# Mutating an antibody Fv against an actinomycete ferredoxin

The surface covered by this antibody lay on a ferredoxin from Actinomycetes. It took in several strands, a short helix and the adjoining loops, and it mixed charged side chains with aromatic and aliphatic ones.

Target sequence: MKVHVDFDRCASSGTCVQLVPDVFELGDDGYLYLRDEEPDEDLRDDLDEAAEACPTDAISILEA

Starting antibody: VH: EVQLVESGGGLVQPGGSLRLSCAASGFTFSDYAMHWVRQAPGKGLEWVASIRPSIGLTYYADSVKGRFTISADTSKNTAYLQMNSLRAEDTAVYYCARRIEDTPGGDGFAYWGQGTLVTVSS VL: DIQMTQSPSSLSASVGDRVTITCRASQSIYGYLAWYQQKPGKAPKLLIYSSDNLASGVPSRFSGSRSGTDFTLTISSLQPEDFATYYCQQSGSMVRTFGQGTKVEIK

Computed backbone of the complex, before any changes:
């Protein structure tokens, strides 16, 4: 799968990092960064939860 | 048909102010981020600011922070760029632009206006 | 801000030549890179988005590729209408940045 972050929507929530720290990181600047663009399928449930928890719908899960 | 039309450019003195408008049509205005991009004469492209009207999220290039304000009026399908404390280096053609689509992977600017010239000179 | 280093700054080529233009990002932008063509007095035209997707109406002689933070625009067989300046642009952060541009001149 692929993870996409829409930086026109991104409000830099810490929730996705707490849910999926292998994929998301908050930088020293307070902004969200991707650590893994194409995570393993075993992370799908956690990534779906992170995308749903995003208040601005900035995170999308795509089929590669 | 998606259309973007900039207006409000002109000649202004250093330290002055000017407000640019970008009138949008052919799409649901609140669904897309609107961007301002400028180009100084004979120079390259420089991104200036963005707004996501549905959530009010704005970002600015460092070169304009504190001097420029982007805003939107969804009832008029119009984005604005309020430019204060203008400097000679702000002289440019100002374009408004919209990304190709509001879906994952649609992050290039497919739609541009014709541009409006801002000249900052004594 | 993410710096986009575009090269070359200019090149001269003949009709039918294969032309390659590169951009390097100062940090990861994940593949969120667009390429634009601009002719004098005109707004930029989107050629490629998301590093390798051809925009609607763009001839198939244009293609994009990515290797890490290095991105390439290729024109497989240069045509007379391809005389223009080309820019890359990253969307891998809240702020966008453009490369410095590459002027393509026809010999």
């Amino acid at each position: 799968m692929k993870v996409h972050v829409d930086f026109d929507r991104c409000a830099s929530s810490g929730t996705c990092v707490q849910l999926v720290p292998d994929v998301f990181e908050l930088g020293d600047d307070g902004y969200l960064y991707l650590r893994d663009e194409e995570p393993d399928e075993d992370l799908r449930d956690d990534l779906d939860e992170a995308a749903e928890a995003c208040p601005t719908d900035a995170i999308s899960i795509l089929e590669a | 048909e998606v259309q973007l039309v900039e207006s409000g450019g002109g000649l202004v003195q250093p330290g002055g102010s000017l407000r640019l408008s970008c009138a949008a049509s052919g799409f649901t205005f609140s669904d897309y981020a609107m961007h301002w991009v400028r180009q100084a004469p004979g120079k390259g492209l420089e991104w200036v600011a963005s707004i996501r009207p549905s959530i009010g999220l704005t970002y600015y290039a460092d070169s304009v922070k504190g001097r420029f304000t982007i805003s939107a009026d969804t009832s008029k399908n119009t984005a604005y760029l309020q430019m204060n404390s203008l400097r000679a280096e702000d002289t440019a053609v100002y374009y408004c632009a919209r990304r190709i689509e509001d879906t994952p992977g649609g992050d290039g600017f497919a739609y541009w206006g014709q541009g409006t010239l801002v000249t900052v000179s004594s | 801000d993410i710096q986009m280093t575009q090269s070359p700054s200019s090149l001269s080529a003949s009709v039918g030549d294969r032309v390659t233009i590169t951009c390097r990002a100062s940090q990861s932008i994940y593949g969120y890179l667009a390429w634009y063509q601009q002719k004098p007095g005109k707004a930029p035209k989107l050629l490629i988005y998301s590093s390798d997707n051809l925009a609607s109406g763009v001839p198939s002689r244009f293609s994009g590729s990515r290797s890490g933070t290095d991105f390439t625009l290729t024109i497989s067989s240069l045509q007379p209408e391809d005389f223009a300046t080309y820019y890359c642009q990253q969307s891998g952060s809240m702020v966008r940045t453009f490369g410095q541009g590459t002027k393509v001149e026809i010999k």

Every structure and outcome here reflects a computer model's view of the interface, and none was measured in a laboratory. Antibody residues are labelled VH (heavy chain) or VL (light chain), with numbering that runs sequentially along each chain instead of following an antibody scheme. Each variant was made from, and compared with, the best design up to that point, called the baseline.

## 1. VH L57T

By the model's reckoning, the VH L57T variant was a weaker binder than the starting design. The mutation replaced a leucine in CDR-H2 with the shorter, more polar threonine. Neither antibody could be placed reliably on the target, so no contacts were available to explain the difference. VH Leu57 stayed.

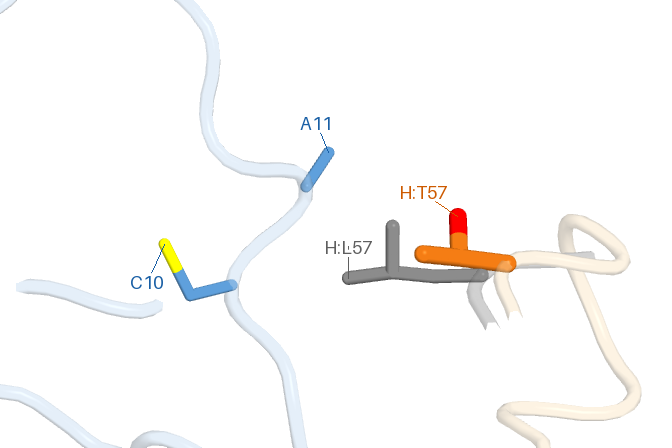
VH L57T near target Cys10 and Ala11, with the old binder laid onto the new pose and, as in every close-up, the old side chain gray, the new one orange and target residues blue. These views use one predicted model apiece and draw its polar contacts as dashes; some don't hold up in repeat predictions, and the text doesn't count them.

## 2. VL G31S

The predicted call on VL G31S was that it enhanced binding. Where the starting design had lacked a dependable pose, this variant had one, with VL Ser31 in CDR-L1 just grazing target Glu37. So faint a contact seemed too little to account for the gain. Serine is less flexible than glycine and may have steadied the loop. This variant became the baseline.

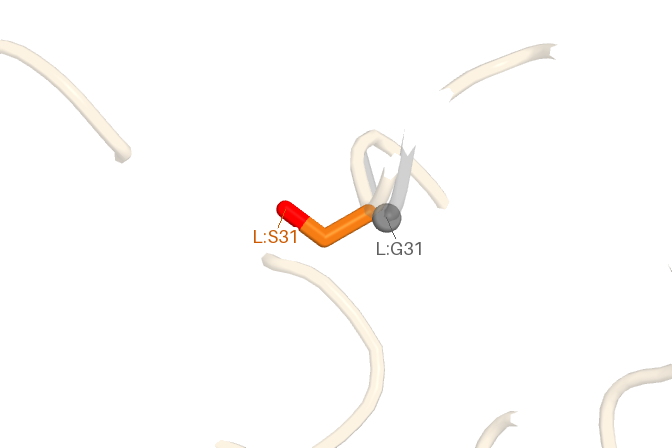
VL G31S, with no target residue near enough to be drawn.

## 3. VL G92E

The computed affinity with VL G92E trailed that of the baseline. VL Gly92, in CDR-L3, had lain just within reach of target Phe7 and Tyr33, and with glutamate there the model no longer settled on a pose. A charged side chain probably found little room, and no compensating charge, beside those aromatic rings. The glycine was retained.

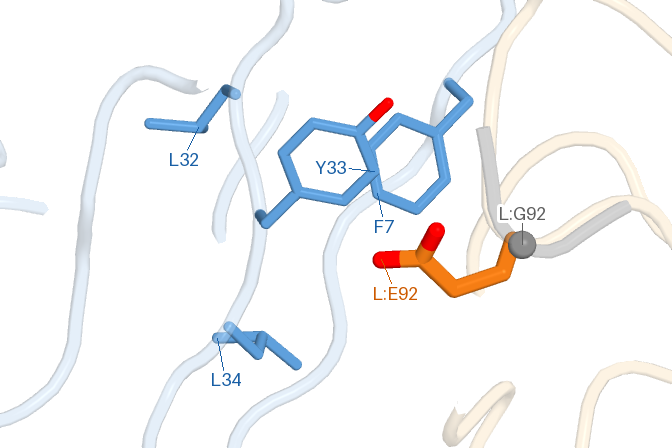
VL G92E laid onto the earlier design's pose, with target Phe7, Leu32, Tyr33 and Leu34.

## 4. VH L57S and VL S93L

The variant carrying VH L57S and VL S93L was modelled as a weaker binder than the baseline. VH Leu57 had rested against target Arg9 and Ala11, while VL Ser93 in CDR-L3 had brushed target Phe7 and Tyr33. After the mutations, the antibody's placement was uncertain. Losing the VH leucine's nonpolar surface would fit the earlier threonine result, but the two effects could not be separated. Neither mutation was kept.

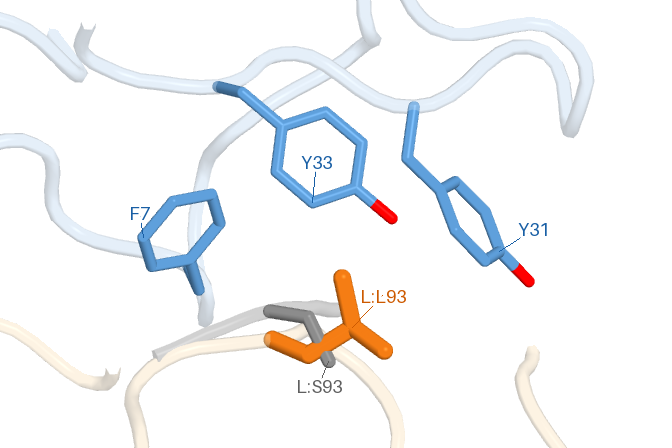
VL S93L beside target Phe7, Tyr31 and Tyr33.

## 5. VL Y30M and VL S93N

Next came VL Y30M with VL S93N, a pair predicted to enhance binding. In CDR-L1, VL Tyr30 had leaned on target Phe7, Leu34 and Glu37 and hydrogen-bonded to the Leu34 backbone. The flexible methionine gave up that bond and the Phe7 contact, lying instead along target Leu34, Arg35, Asp36 and Glu37. VL Asn93 turned the serine's glancing contacts into packing against target Tyr31 and Tyr33, with a hydrogen bond to the latter.

Elsewhere, VH Ile55 met target Arg9, VL Ile2 met target Tyr33, and the backbone of VL Ser31 hydrogen-bonded to target Glu37. The gain may have reflected a better overall fit, and could not be credited to either mutation alone. Both entered the baseline.

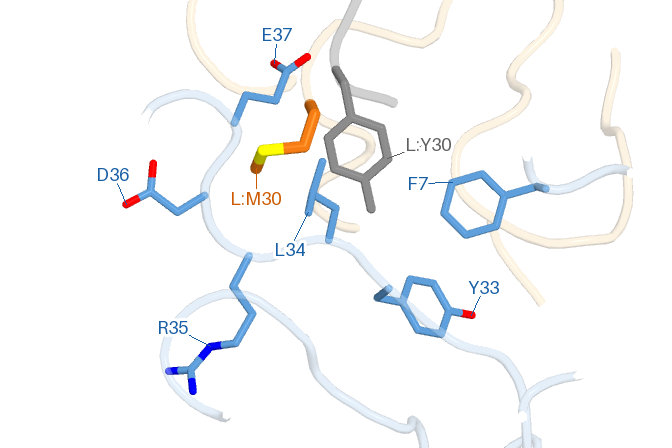
VL Y30M with target Phe7 and the stretch from Tyr33 to Glu37.

## 6. VL N93Y

The predicted affinity with VL N93Y roughly equalled that of the baseline. Like asparagine, tyrosine sat against target Tyr31 and Tyr33, but it lacked the hydrogen bond to Tyr33. Packing was also lost between VH Tyr59 and target Tyr31, VL Ile2 and target Tyr33, and VL Met94 and target Phe7. The larger ring perhaps made up for these losses with its own surface. VL Asn93 remained.

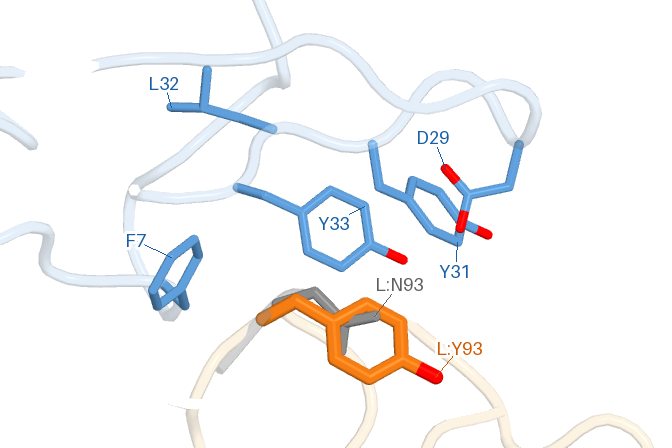
VL N93Y among target Phe7, Asp29, Tyr31, Leu32 and Tyr33.

## 7. VH R52L

The model rated the VH R52L variant a stronger binder than the baseline. VH Arg52, in CDR-H2, had formed a salt bridge with target Asp6, but had also pressed its positive charge close to target Arg9. Leucine kept the packing against Arg9 without the charge.

Relief of that repulsion plausibly outweighed the missing bridge, along with other losses: the salt bridge from VH Asp102 to target Arg9, and the contacts of VH Ile55 with target Arg9 and VH Pro104 with target His4. The leucine was carried forward.

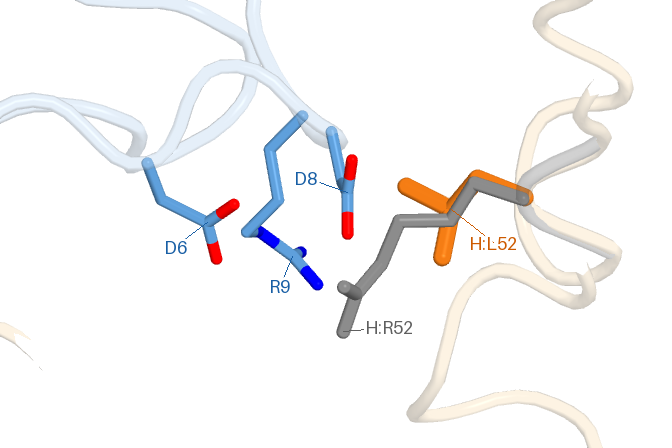
VH R52L beside target Asp6, Asp8 and Arg9.

## 8. VH P104R and VL S91N

For VH P104R with VL S91N, the prediction was essentially no change in binding. VH Pro104 in CDR-H3 had nestled against target Leu62, which arginine only skimmed. At VL position 91 in CDR-L3, serine and asparagine alike made marginal contact with target Phe7. Neither new side chain found a substantial partner, although opposing effects could have cancelled. The baseline was unchanged.

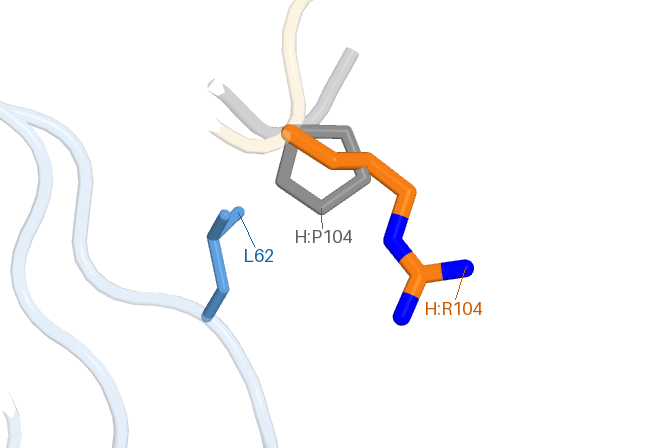
VH P104R next to target Leu62.

## 9. VH G106P

The modelled affinity with VH G106P fell short of the baseline's. Both residues at this CDR-H3 position made only fleeting contact with target His4, so the contacts did not explain the loss. Proline restricts the backbone and may have disfavored a loop shape that glycine allowed. The mutation was dropped.

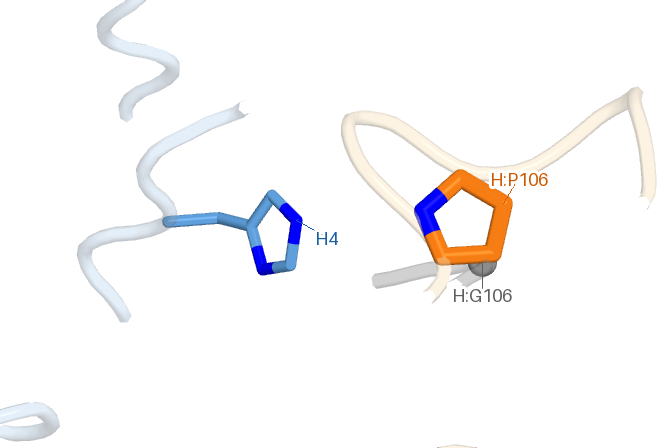
VH G106P next to target His4.

## 10. VL Y32G

By the model's estimate, the VL Y32G variant was a far weaker binder than the baseline. VL Tyr32 in CDR-L1 had fitted among target His4, Phe7, Leu34 and Glu37, hydrogen-bonding to His4 and to the backbone of Val5. Glycine removed both ring and hydroxyl, and no reliable pose remained. This suggested that the tyrosine anchored the antibody, and it was kept.

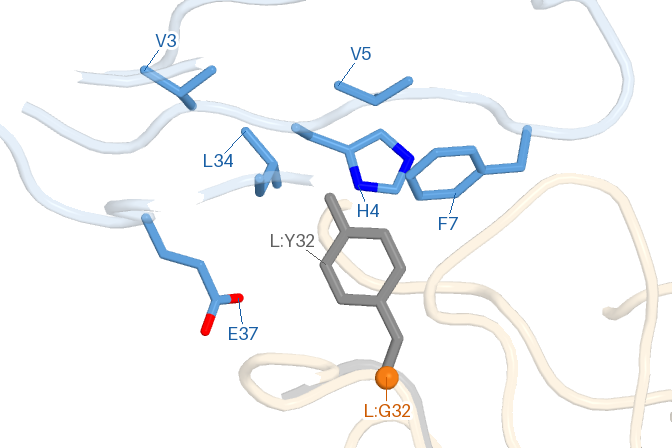
VL Y32G with target Val3, His4, Val5, Phe7, Leu34 and Glu37.

## 11. VH R99I and VL Y32T

Together, VH R99I and VL Y32T were predicted to reduce binding sharply. VH Arg99 in CDR-H3 had made a salt bridge with target Asp6, which isoleucine could not supply. Threonine offered a hydroxyl at VL position 32, but without tyrosine's reach or broad face. The model could not position this variant with confidence, and either loss may have contributed. Both mutations were discarded.

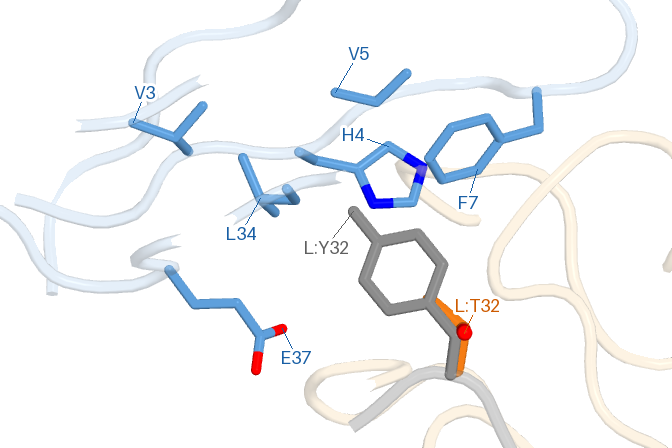
VL Y32T laid onto the earlier design's pose, with target Val3, His4, Val5, Phe7, Leu34 and Glu37.

## 12. VH L57F

The affinity expected from VH L57F lagged behind that of the baseline. Leucine had contacted target Arg9 and Ala11, whereas phenylalanine lay against Cys10 and Ala11. Meanwhile VH Tyr59 lost its hydrogen bond to the target's Cys10 backbone, and VL Met94 lost its packing with target Leu32. Taken with the threonine and serine variants, this suggested a site suited to a medium-sized aliphatic side chain. Leucine again stayed.

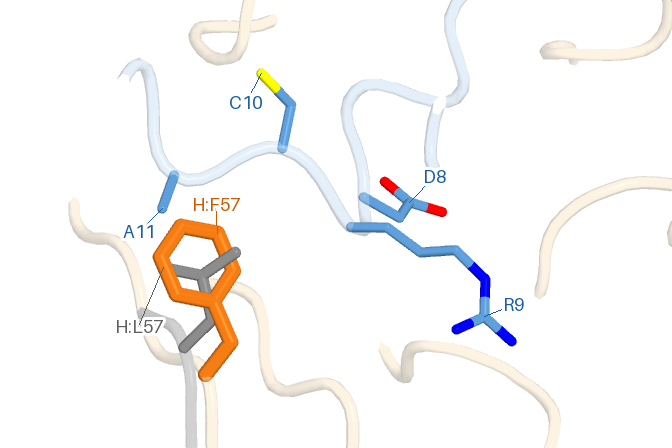
VH L57F alongside target Asp8, Arg9, Cys10 and Ala11.

## 13. VL Y32P and VL G92L

With VL Y32P and VL G92L, the antibody was modelled as a much weaker binder than the baseline. It had no trustworthy pose. Proline could not reproduce the tyrosine's hydrogen bonds, and leucine added bulk where VL Gly92 had lightly touched target Phe7, Leu32 and Tyr33. Losing the tyrosine might have been enough, leaving the leucine's effect unknown. Neither was adopted.

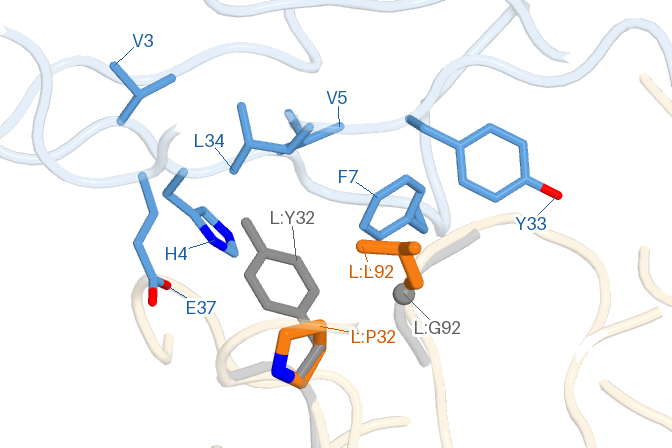
VL Y32P and VL G92L with target Val3, His4, Val5, Phe7, Tyr33, Leu34 and Glu37.

## 14. VL Y32F

The computed verdict on VL Y32F was reduced binding. Phenylalanine, which is tyrosine without its hydroxyl, still lay against target Phe7 and Leu34. It lost the hydrogen bonds to target His4 and Val5, as well as the packing with His4 and Glu37. The drop was smaller than with glycine, implying that ring and hydroxyl each contributed. The baseline kept VL Tyr32.

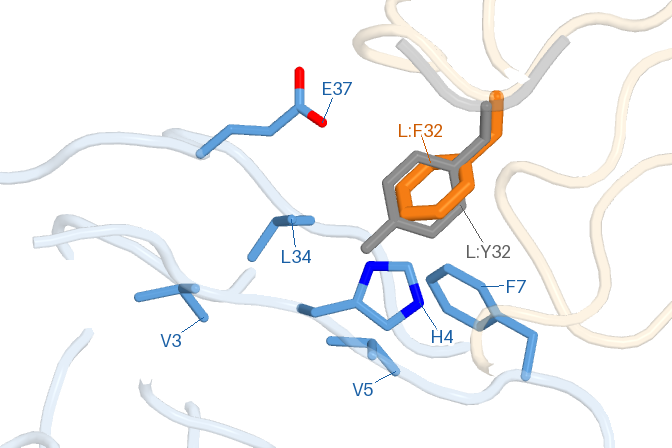
VL Y32F among target Val3, His4, Val5, Phe7, Leu34 and Glu37.

## 15. VH D31F

The predicted affinity with VH D31F was below that of the baseline. Aspartate and phenylalanine at this CDR-H1 position both scarcely reached target Arg9, so direct contacts offered no explanation. The aspartate may have attracted that arginine from a distance, and it was left in place.

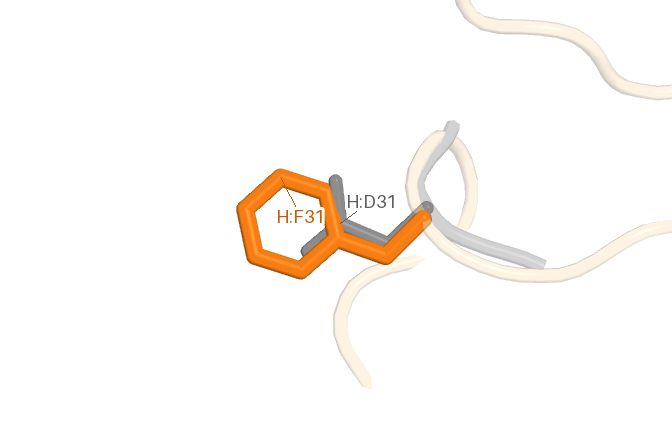
VH D31F, with no target residue close enough to appear.

## 16. VL Y32S and VL N93L

The model judged the variant combining VL Y32S and VL N93L a far weaker binder than the baseline. Its position on the target became uncertain. Serine stripped away the ring of VL Tyr32, and leucine could not make the hydrogen bond from VL Asn93 to target Tyr33. That bond had seemed dispensable in VL N93Y, making the loss of VL Tyr32 the likelier cause, though this pair did not isolate it. Both mutations were set aside.

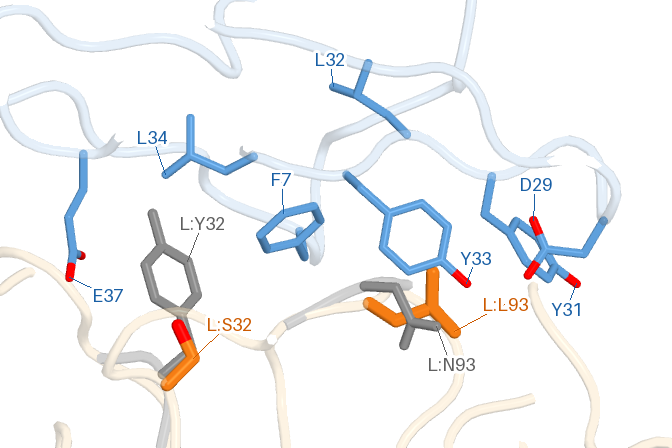
VL N93L and VL Y32S with target Phe7, Asp29, Tyr31, Leu32, Tyr33, Leu34 and Glu37.

## 17. VH R99K and VL Q27Y

The predicted call on VH R99K with VL Q27Y was enhanced binding. VH Arg99 had paired with target Asp6, whereas lysine formed salt bridges with both Asp6 and Asp8. In CDR-L1, VL Tyr27 preserved the glutamine's packing against target Tyr33 and added a hydrogen bond to target Glu25. Each mutation thus kept an existing interaction and gained an acidic partner, so either or both could have helped. Both were carried forward.

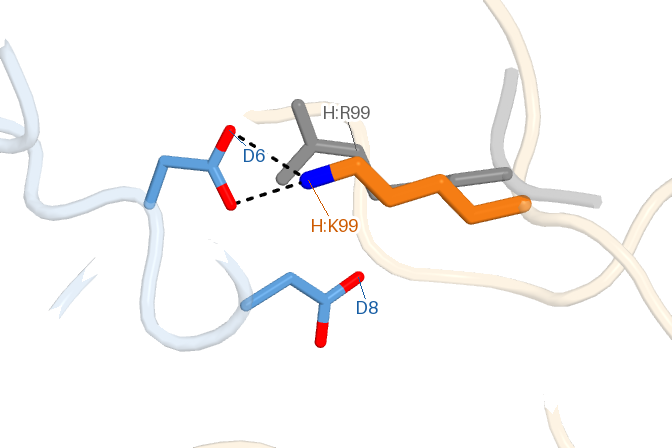
VH R99K beside target Asp6 and Asp8.

## The resulting design

Variant 17 was the best design overall: VH: EVQLVESGGGLVQPGGSLRLSCAASGFTFSDYAMHWVRQAPGKGLEWVASILPSIGLTYYADSVKGRFTISADTSKNTAYLQMNSLRAEDTAVYYCARKIEDTPGGDGFAYWGQGTLVTVSS VL: DIQMTQSPSSLSASVGDRVTITCRASYSIMSYLAWYQQKPGKAPKLLIYSSDNLASGVPSRFSGSRSGTDFTLTISSLQPEDFATYYCQQSGNMVRTFGQGTKVEIK

It carried VH R52L and R99K, together with VL Q27Y, Y30M, G31S and S93N. Its predicted binding was far better than that of the starting antibody, although the model was only moderately confident of the interface.

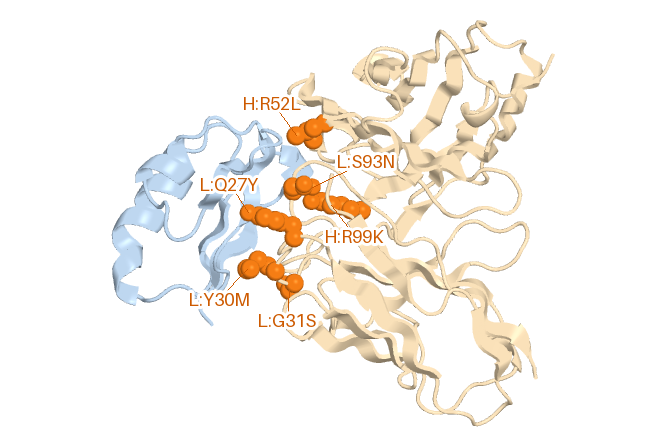
The whole final complex, with the target pale blue, the binder pale orange and the side chains that differ from the start as orange spheres.

## What this target wants from a binder

Most clearly, the predictions favored tyrosine at VL position 32, with its ring against target His4, Phe7 and Leu34 and its hydrogen bonds to His4 and the Val5 backbone. Nearby they favored the small, polar VL Ser31, which in the final model hydrogen-bonded to target Glu37 alongside a salt bridge from VL Arg66.

Along the target's stretch from Glu25 to Glu37, they favored side chains offering close packing, some with a hydrogen bond as well: aromatic VL Tyr27, flexible VL Met30 and polar VL Asn93. Each arrived with a second mutation, so its individual worth remained uncertain, and tyrosine served about as well at VL position 93. The unmutated VL Met94 added nonpolar contact with target Phe7, Tyr31 and Leu32.

Around the short helix, the preferred designs met target Asp6 and Asp8 with positive charge, from VH Lys99 and, for Asp8, VL Arg96. They met the neighboring target Arg9 with neutral aliphatic side chains, VH Leu52 and VH Leu57.

The predictions argued against replacing VL Tyr32, even with phenylalanine, and against putting positive charge beside target Arg9. They also disfavored small polar residues or phenylalanine at VH position 57, phenylalanine in place of VH Asp31, glutamate in place of VL Gly92, and proline in place of VH Gly106.